# Minibinder design review: the glutaredoxin-like protein NrdH

The target is a putative glutaredoxin-like protein, NrdH, from Mycoplasmatota, or possibly one domain of it. The binding site is a largely helical surface with hydrophobic side chains bordered by charged ones.

Target sequence: MSVIMITKDNCPQCNKLKMFLKLALNNKYEKDILIVNRETNTKEYEELTSKYQVLTLPAMIAGDEVLTKTEPSNVVNFLEKHIGKK

Starting minibinder, 94 residues: DNFFFSFIFANRFIARLVEEVFNEKRDVIMRLIRLYKENGMSEEEIIERMLFVVIMEIMFRNGEEDGSLEKYKDVFKKYTRKYVRKYLKEIERQ

Structure prediction before any mutation:
């Protein structure tokens, strides 16, 4: 099951989440996460943020569930719940 | 010696913040430390990775601005090392 990460350019918190996924999680979820960036995937971004009522960035989406408080512990729990432990 | 007392208060405050992260997020932190150990990281490498994680947790938890905690990095590292060592000993006993 894939997790969608909603981002934009010039977003310090988006960059921190990307660094956490790369460095703290050793990219173990890289192939499980689809990045939808406001500037490069504008149509998909607008559809997803409207559908899931995403008001803050970054956000992660899996199925009907949205994570907006993307602190490390919440991100790990979210990825383990929807993708699985690695 | 107002500077000395200010340092002591900041040190105690940071010690509490780090302790709260390790205790309240214990399950996630243990999983990360175990991952790093299984990946062959040294104790010092694990401490550096956990320092990054702990600072991120505190920034989100307390609404701290980016970079506001940098001047206390050595104090955060001191207490992160303490708890990483404690958790590594717990892992070895299992």
């Amino acid at each position: 099951m894939s997790v969608i990460m909603i981002t934009k350019d010039n977003c310090p918190q988006c960059n921190k989440l990307k660094m956490f996924l790369k460095l703290a999680l050793n990219n173990k979820y890289e192939k499980d996460i689809l990045i939808v960036n406001r500037e490069t995937n504008t149509k998909e971004y607008e559809e997803l943020t409207s559908k899931y009522q995403v008001l803050t960035l970054p956000a992660m989406i899996a199925g009907d569930e949205v994570l907006t408080k993307t602190e490390p512990s919440n991100v790990v729990n979210f990825l383990e719940k929807h993708i699985g432990k690695k | 010696d107002n500077f000395f007392f200010s340092f002591i208060f900041a040190n105690r405050f940071i010690a509490r913040l780090v302790e709260e992260v390790f205790n309240e997020k214990r399950d996630v932190i243990m999983r990360l430390i175990r991952l790093y150990k299984e990946n062959g990281m040294s104790e010092e490498e694990i401490i550096e990775r956990m320092l990054f994680v702990v600072i991120m947790e505190i920034m989100f938890r307390n609404g701290e601005e980016d970079g506001s905690l940098e001047k206390y990095k050595d104090v955060f590292k001191k207490y992160t090392r303490k708890y990483v060592r404690k958790y590594l000993k717990e892992i070895e006993r299992q």

All structures here are computed, and every effect on binding is a judgment from modelling rather than a measurement.

In the starting model, binder helix 2 lies against target Lys16, Met19, Phe20 and the Thr70–Ser73 stretch. Binder helix 1 reaches target Ala24, Ser73, Val76 and Glu80. Substitutions always refer to the binder, and each mutant is compared with the template, the best design up to that point.

## The two binder helices

When it comes to M56P + F60M + R61M + D66L, predicted binding gets worse. The mutant has no reliable docked structure. In the template, binder Met56 rests on target Lys16, Phe20 and Pro72, Phe60 covers target Thr70 and Glu71, and Asp66 forms a salt bridge with target Lys16. Proline could disrupt helix 2 and leucine cannot keep that bridge, but neither effect is isolated.

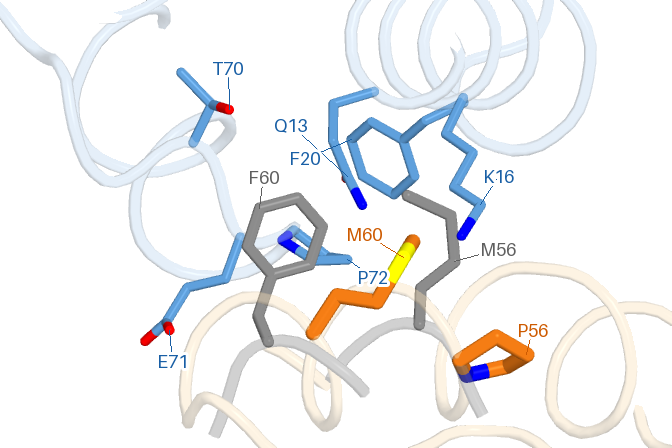
F60M and M56P, overlaid on the earlier pose near target Lys16, Phe20, Glu71 and Pro72, with old side chains gray, new ones orange and target residues blue. The close-ups each come from a single predicted structure, whose polar contacts are dashed; the text follows the consensus of the predictions, so the two can differ.

Predicted binding with R31K holds. On helix 1, lysine keeps the arginine's packing and salt bridge with target Glu80 but loses its hydrogen bond to target Asn77. That bond appears dispensable, and the template is unchanged.

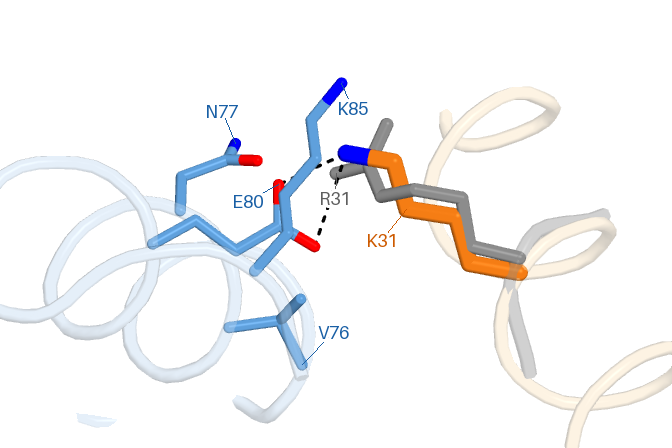
R31K beside target Asn77 and Glu80.

For K25R + L35V + Y36L + R61F, predicted affinity declines from the template. The model cannot place this binder with confidence. Binder Lys25 had engaged target Glu71 and Ser73, while Tyr36 hydrogen-bonded to the backbone of target Ala24. Leucine cannot make that bond, one possible cause among several.

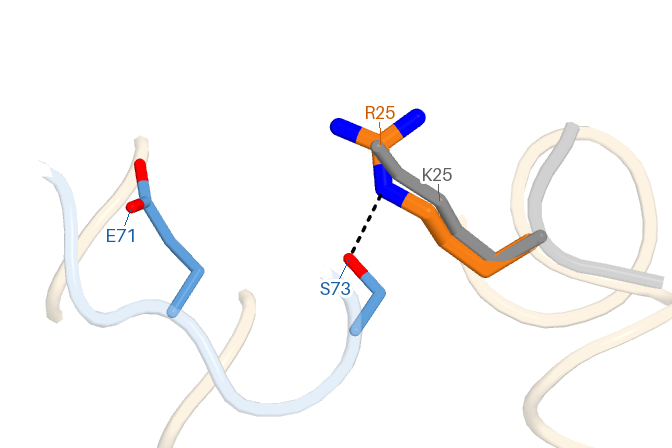
K25R with target Glu71 and Ser73.

With V53F, modelled binding stays where it was. The valine on helix 2 touches target Pro72, and phenylalanine extends to target Phe20 and Ser73 as well, while binder Arg31 loses its packing on target Glu80. There seems to be room for a ring but no net reward, so valine stays.

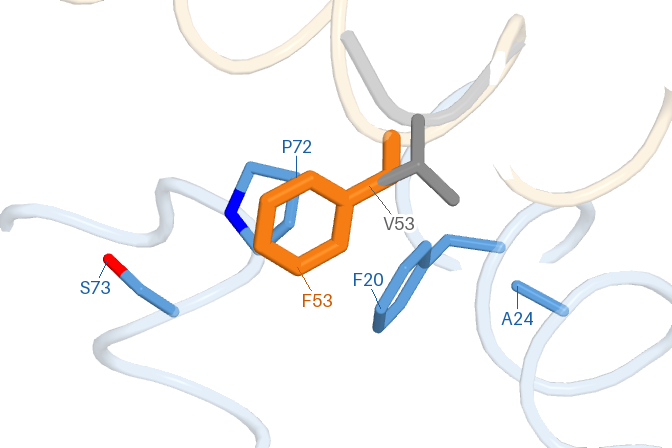
V53F among target Phe20, Pro72 and Ser73.

Binding with M41Q + E57L + M59H + R61K is predicted to worsen. No dependable pose emerges. Binder Glu57 had hydrogen-bonded to target Ser73, including its backbone, which a leucine side chain cannot do. Binder Met59 had leaned on target Lys16, and the contributions cannot be separated.

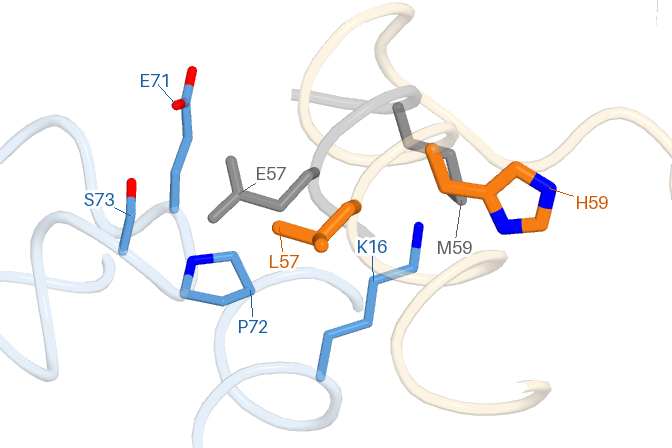
E57L and M59H near target Lys16, Glu71, Pro72 and Ser73.

## The hydrophobic center and its edges

For M56L, predicted affinity shows a large improvement over the template. Leucine meets the same target residues as methionine: Lys16, Phe20 and Pro72. Nearby, binder Phe60 gains packing on target Lys16 and Leu17, and binder Arg49 on target Ala24. The shorter, branched side chain may let helix 2 settle more snugly in this background. This mutant becomes the template.

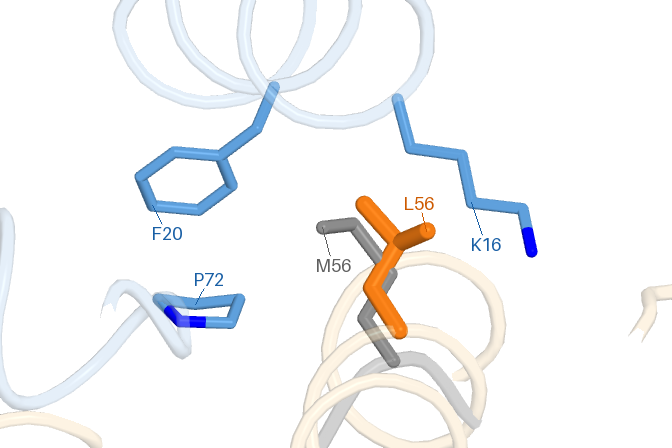
M56L against target Lys16, Phe20 and Pro72.

When it comes to K25R + V28L + V53M + E65D, predicted binding gets much worse. Binder Lys25 and Val28 had sat against target Ser73, with Val28 also on target Val76, and binder Val53 against target Phe20. All three grow larger, so crowding is plausible, but there is no trustworthy pose to confirm it.

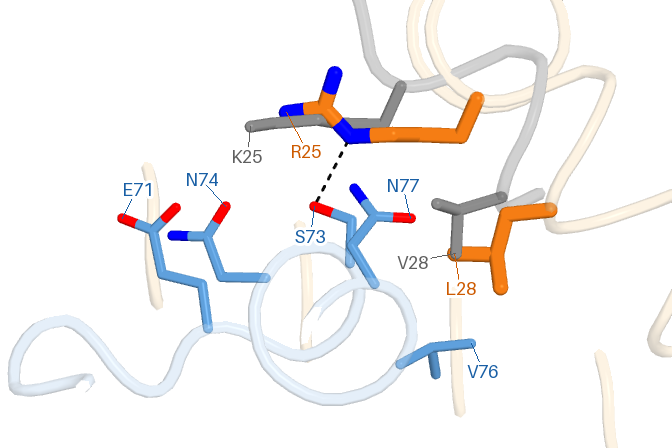
V28L and K25R near target Glu71, Ser73 and Val76.

Computed binding with M41F worsens. This loop methionine has no persistent target contact, and phenylalanine only grazes target Asn26. Binder Val53 gains target Pro72, but binder Arg49 loses packing on target Leu23 and Ala24, and Phe60 on target Lys16. The ring may shift how the helices sit.

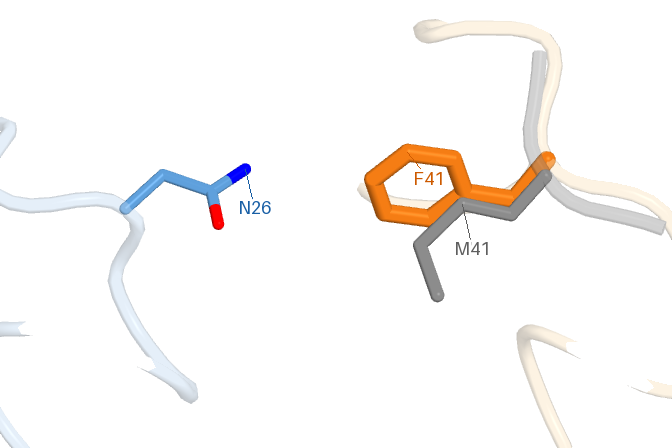
M41F beside target Asn26.

For I14V + I29V + Y36W + E38A, predicted affinity rises far above the template's. Of these helix 1 positions, only 36 contacts the target consistently, and tryptophan keeps tyrosine's packing and backbone hydrogen bond at target Ala24. Binder Leu35 now packs against target Leu25 and Val53 against target Pro72, while binder Phe52 leaves target Ala24 and Phe60 leaves target Leu17. The larger ring or changes within the binder could be responsible. All four substitutions enter the template.

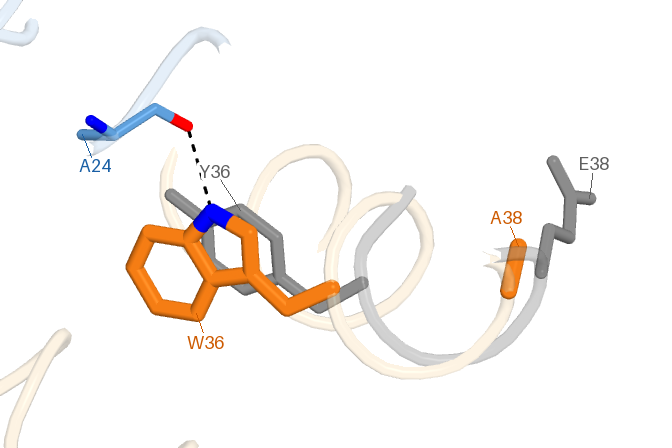
Y36W and E38A, with target Ala24.

## The polar rim and the Glu71–Ser73 stretch

With R31F + N39L + R49K + F60G, predicted binding stays about level. Binder Phe31 trades the salt bridge to target Glu80 for packing on target Lys28, Val76 and Glu80, and Leu39 settles on target Asn26. Binder Lys49 keeps only the hydrogen bond to the backbone of target Leu23. Glycine gives up nearly all of binder Phe60's contact with target Gln13, Lys16, Thr70 and Glu71. Gains may offset losses, and none of these substitutions is kept.

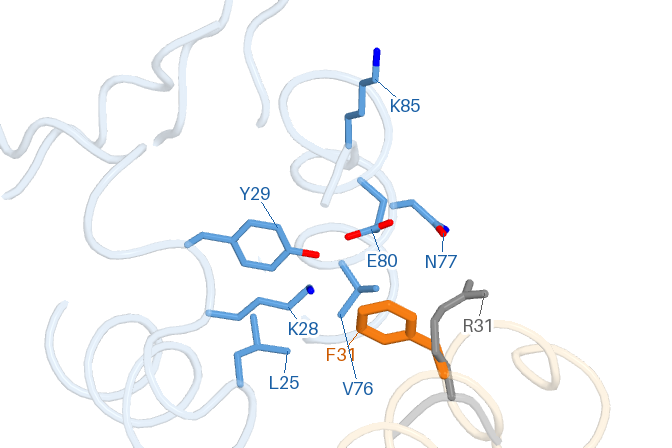
R31F near target Lys28, Val76 and Glu80.

Binding with E57M is expected to worsen. The glutamate on helix 2 lies close to the like charge of target Glu71, but it also hydrogen-bonds to target Ser73. Methionine removes both features and touches only target Pro72. Binder Lys25 gains a salt bridge to target Glu71, while binder Arg49 and Phe60 lose some packing. The glutamate seems worth more than its repulsion costs.

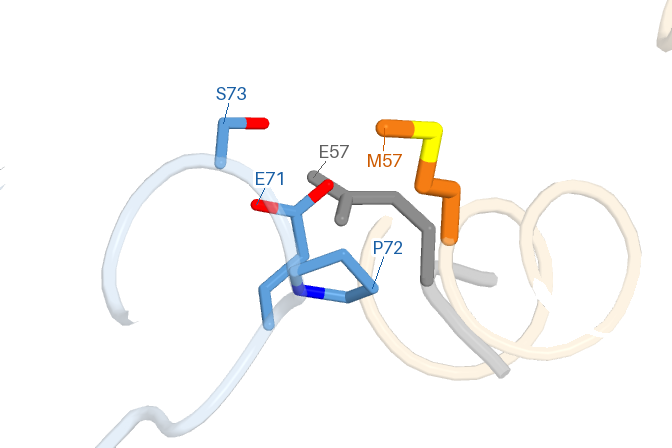
E57M with target Glu71, Pro72 and Ser73.

For E57Q, computed affinity falls below the template's. Glutamine retains the hydrogen bonding to target Ser73 and adds a bond to target Glu71, so the contacts do not explain the decline. Taken with the methionine result, this suggests that the charge itself matters, perhaps because a carboxylate accepts hydrogen bonds more strongly at the start of the target helix.

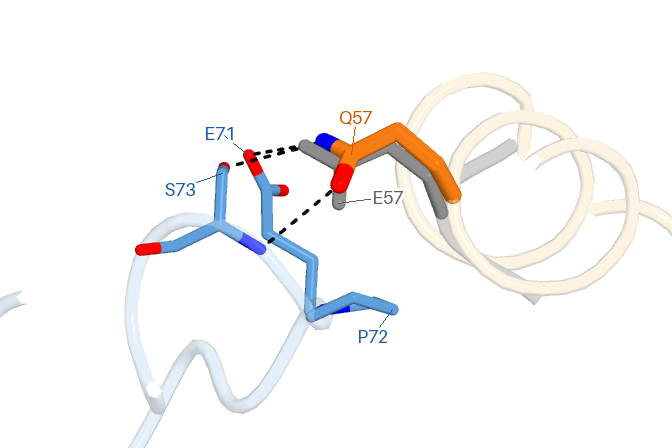
E57Q with target Glu71, Pro72 and Ser73.

When it comes to R31Y, modelled binding stays where it was. Arginine pairs with target Glu80 but also sits near the positive target Lys85. Tyrosine instead hydrogen-bonds to target Lys28 and rests on target Val76. This mixed surface apparently accepts either solution, and arginine remains.

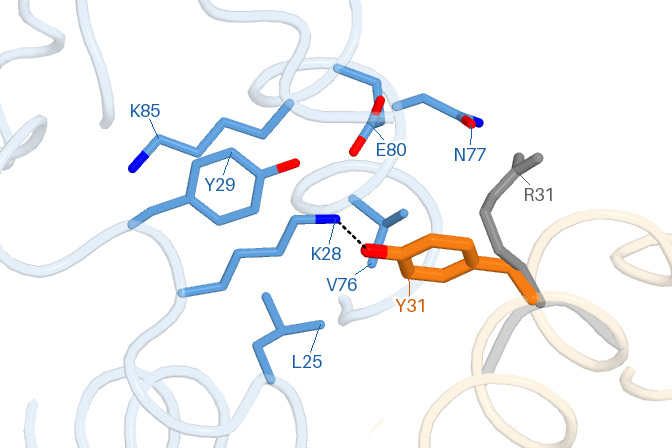
R31Y among target Lys28, Val76, Glu80 and Lys85.

Predicted binding with R49I + L56H + F60A + R61L worsens sharply. The model finds no convincing placement. Isoleucine cannot reproduce binder Arg49's hydrogen bond to the backbone of target Leu23. Histidine brings polarity to the spot facing target Lys16 and Pro72, and alanine removes the ring at binder position 60. Any of the four substitutions could contribute.

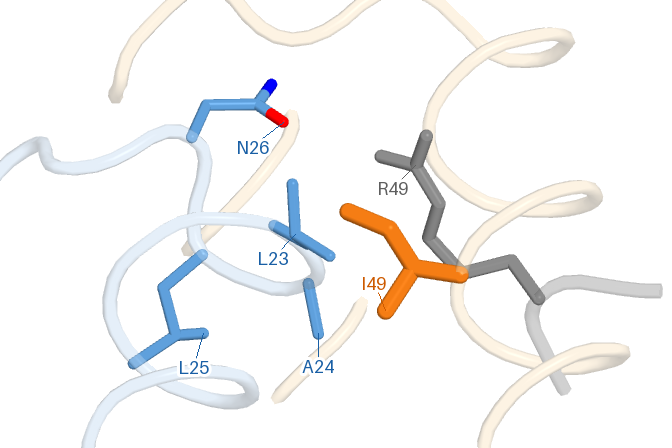
R49I, overlaid on the earlier pose near target Leu23, Ala24 and Asn26.

For R61M, predicted affinity drops far below the template's. The arginine on helix 2 only brushes target Glu71, and methionine makes no lasting contact. Binder Arg49 loses packing on target Ala24 and Phe60 on target Lys16, though these modest changes hardly explain the size of the drop. Arg61 may offset the negative charge around binder Glu57 and target Glu71. It is also replaced in several earlier mutants that dock poorly, which clouds the blame on their other substitutions.

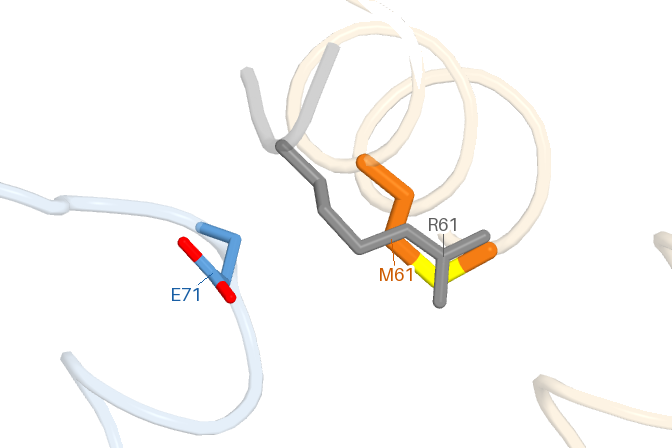
R61M near target Glu71.

With L35K, predicted binding gets much worse. The leucine on helix 1 packs against target Leu25, whereas lysine reaches to target Lys86 and forms a salt bridge with target Glu80. An exposed ion pair is probably a poor exchange for a hydrophobic contact that excludes water.

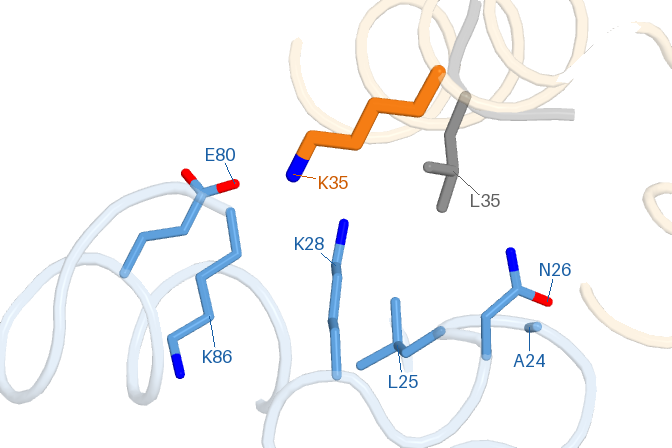
L35K with target Leu25, Glu80 and Lys86.

## Helix 2 along the Lys16–Phe20 face

Binding with R49Y + F52V + L56K + F60Y is predicted to worsen greatly. No reliable complex is obtained. Valine shrinks binder Phe52, which had covered target Met19 and Phe20, and lysine at binder position 56 would put a positive charge beside target Lys16. Both look unfavorable, though neither is tested alone.

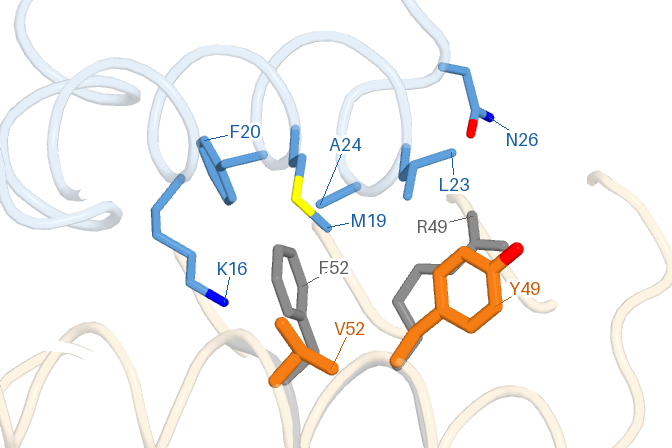
R49Y and F52V, overlaid on the earlier pose near target Met19, Phe20 and Leu23.

For L56M, predicted affinity improves on the template. By now leucine packs only on target Lys16 and Pro72. Methionine reaches target Leu17 and Phe20 too, and binder Met59 gains contact with target Lys16. This reverses the earlier M56L, so the preferred shape appears to depend on the background, which now carries the four helix 1 substitutions. The mutant becomes the template.

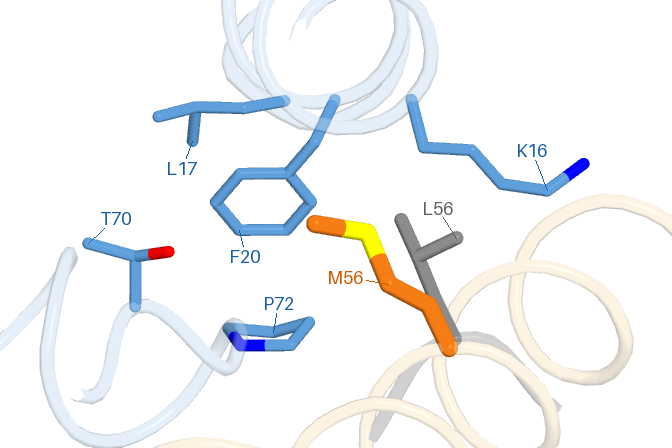
L56M among target Lys16, Leu17, Phe20 and Pro72.

When it comes to E57Y + M59W + F60Q + R61N, predicted binding gets much worse. The binder's position is too uncertain to read new contacts. Binder Met59 and Phe60 had packed on target Lys16, and Glu57 had hydrogen-bonded to target Ser73. Replacing either Glu57 or Arg61 alone is already unfavorable, so losing both is a plausible cause.

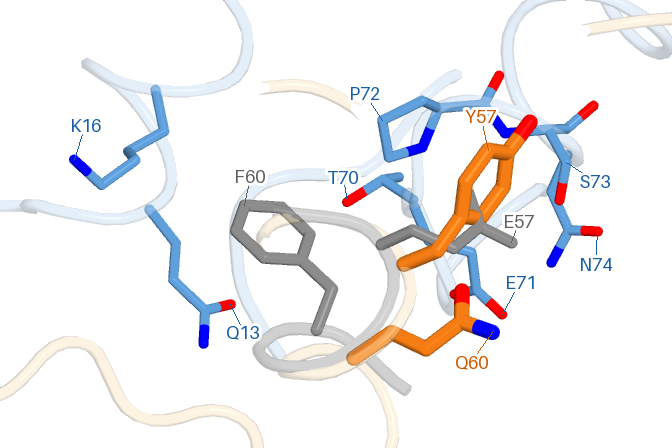
F60Q and E57Y, overlaid on the earlier pose near target Lys16, Glu71 and Ser73.

## The resulting interface

The best design is the L56M mutant, which differs from the start by I14V + I29V + Y36W + E38A. It is predicted to bind far better than the starting design, with a confidently modelled interface.

Final sequence: DNFFFSFIFANRFVARLVEEVFNEKRDVVMRLIRLWKANGMSEEEIIERMLFVVIMEIMFRNGEEDGSLEKYKDVFKKYTRKYVRKYLKEIERQ

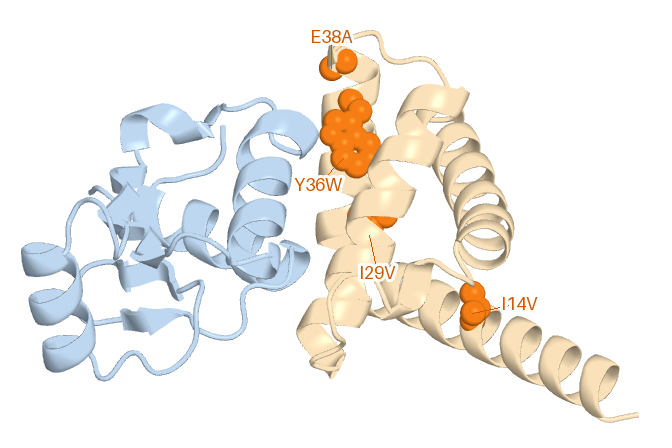
The final complex, with the target pale blue, the binder pale orange and side chains that differ from the start as orange spheres.

The predictions favor a hydrophobic center, with binder Phe52, Val53 and Met56 covering target Lys16, Leu17, Met19, Phe20 and Pro72. Position 56 suits methionine or leucine depending on its surroundings, so both deserve retesting after other changes. Binder Phe60 extends this surface, although one combination tolerates its loss.

At one edge, the models favor binder Leu35 against target Leu25, with Trp36 and Arg49 hydrogen-bonding to the backbone of target Ala24 and Leu23, respectively. The tryptophan is supported only as part of its group of substitutions. At the other edge, they favor binder Glu57 at target Ser73 and Arg61 near target Glu71, even though the first faces a like charge and the second makes little contact.

Binder position 31 accepts basic or aromatic side chains, and position 53 accepts phenylalanine, without predicted gain. The predictions argue against neutralizing Glu57 or Arg61, putting lysine at 35 or phenylalanine at 41, and changing several helix 2 contact residues at once.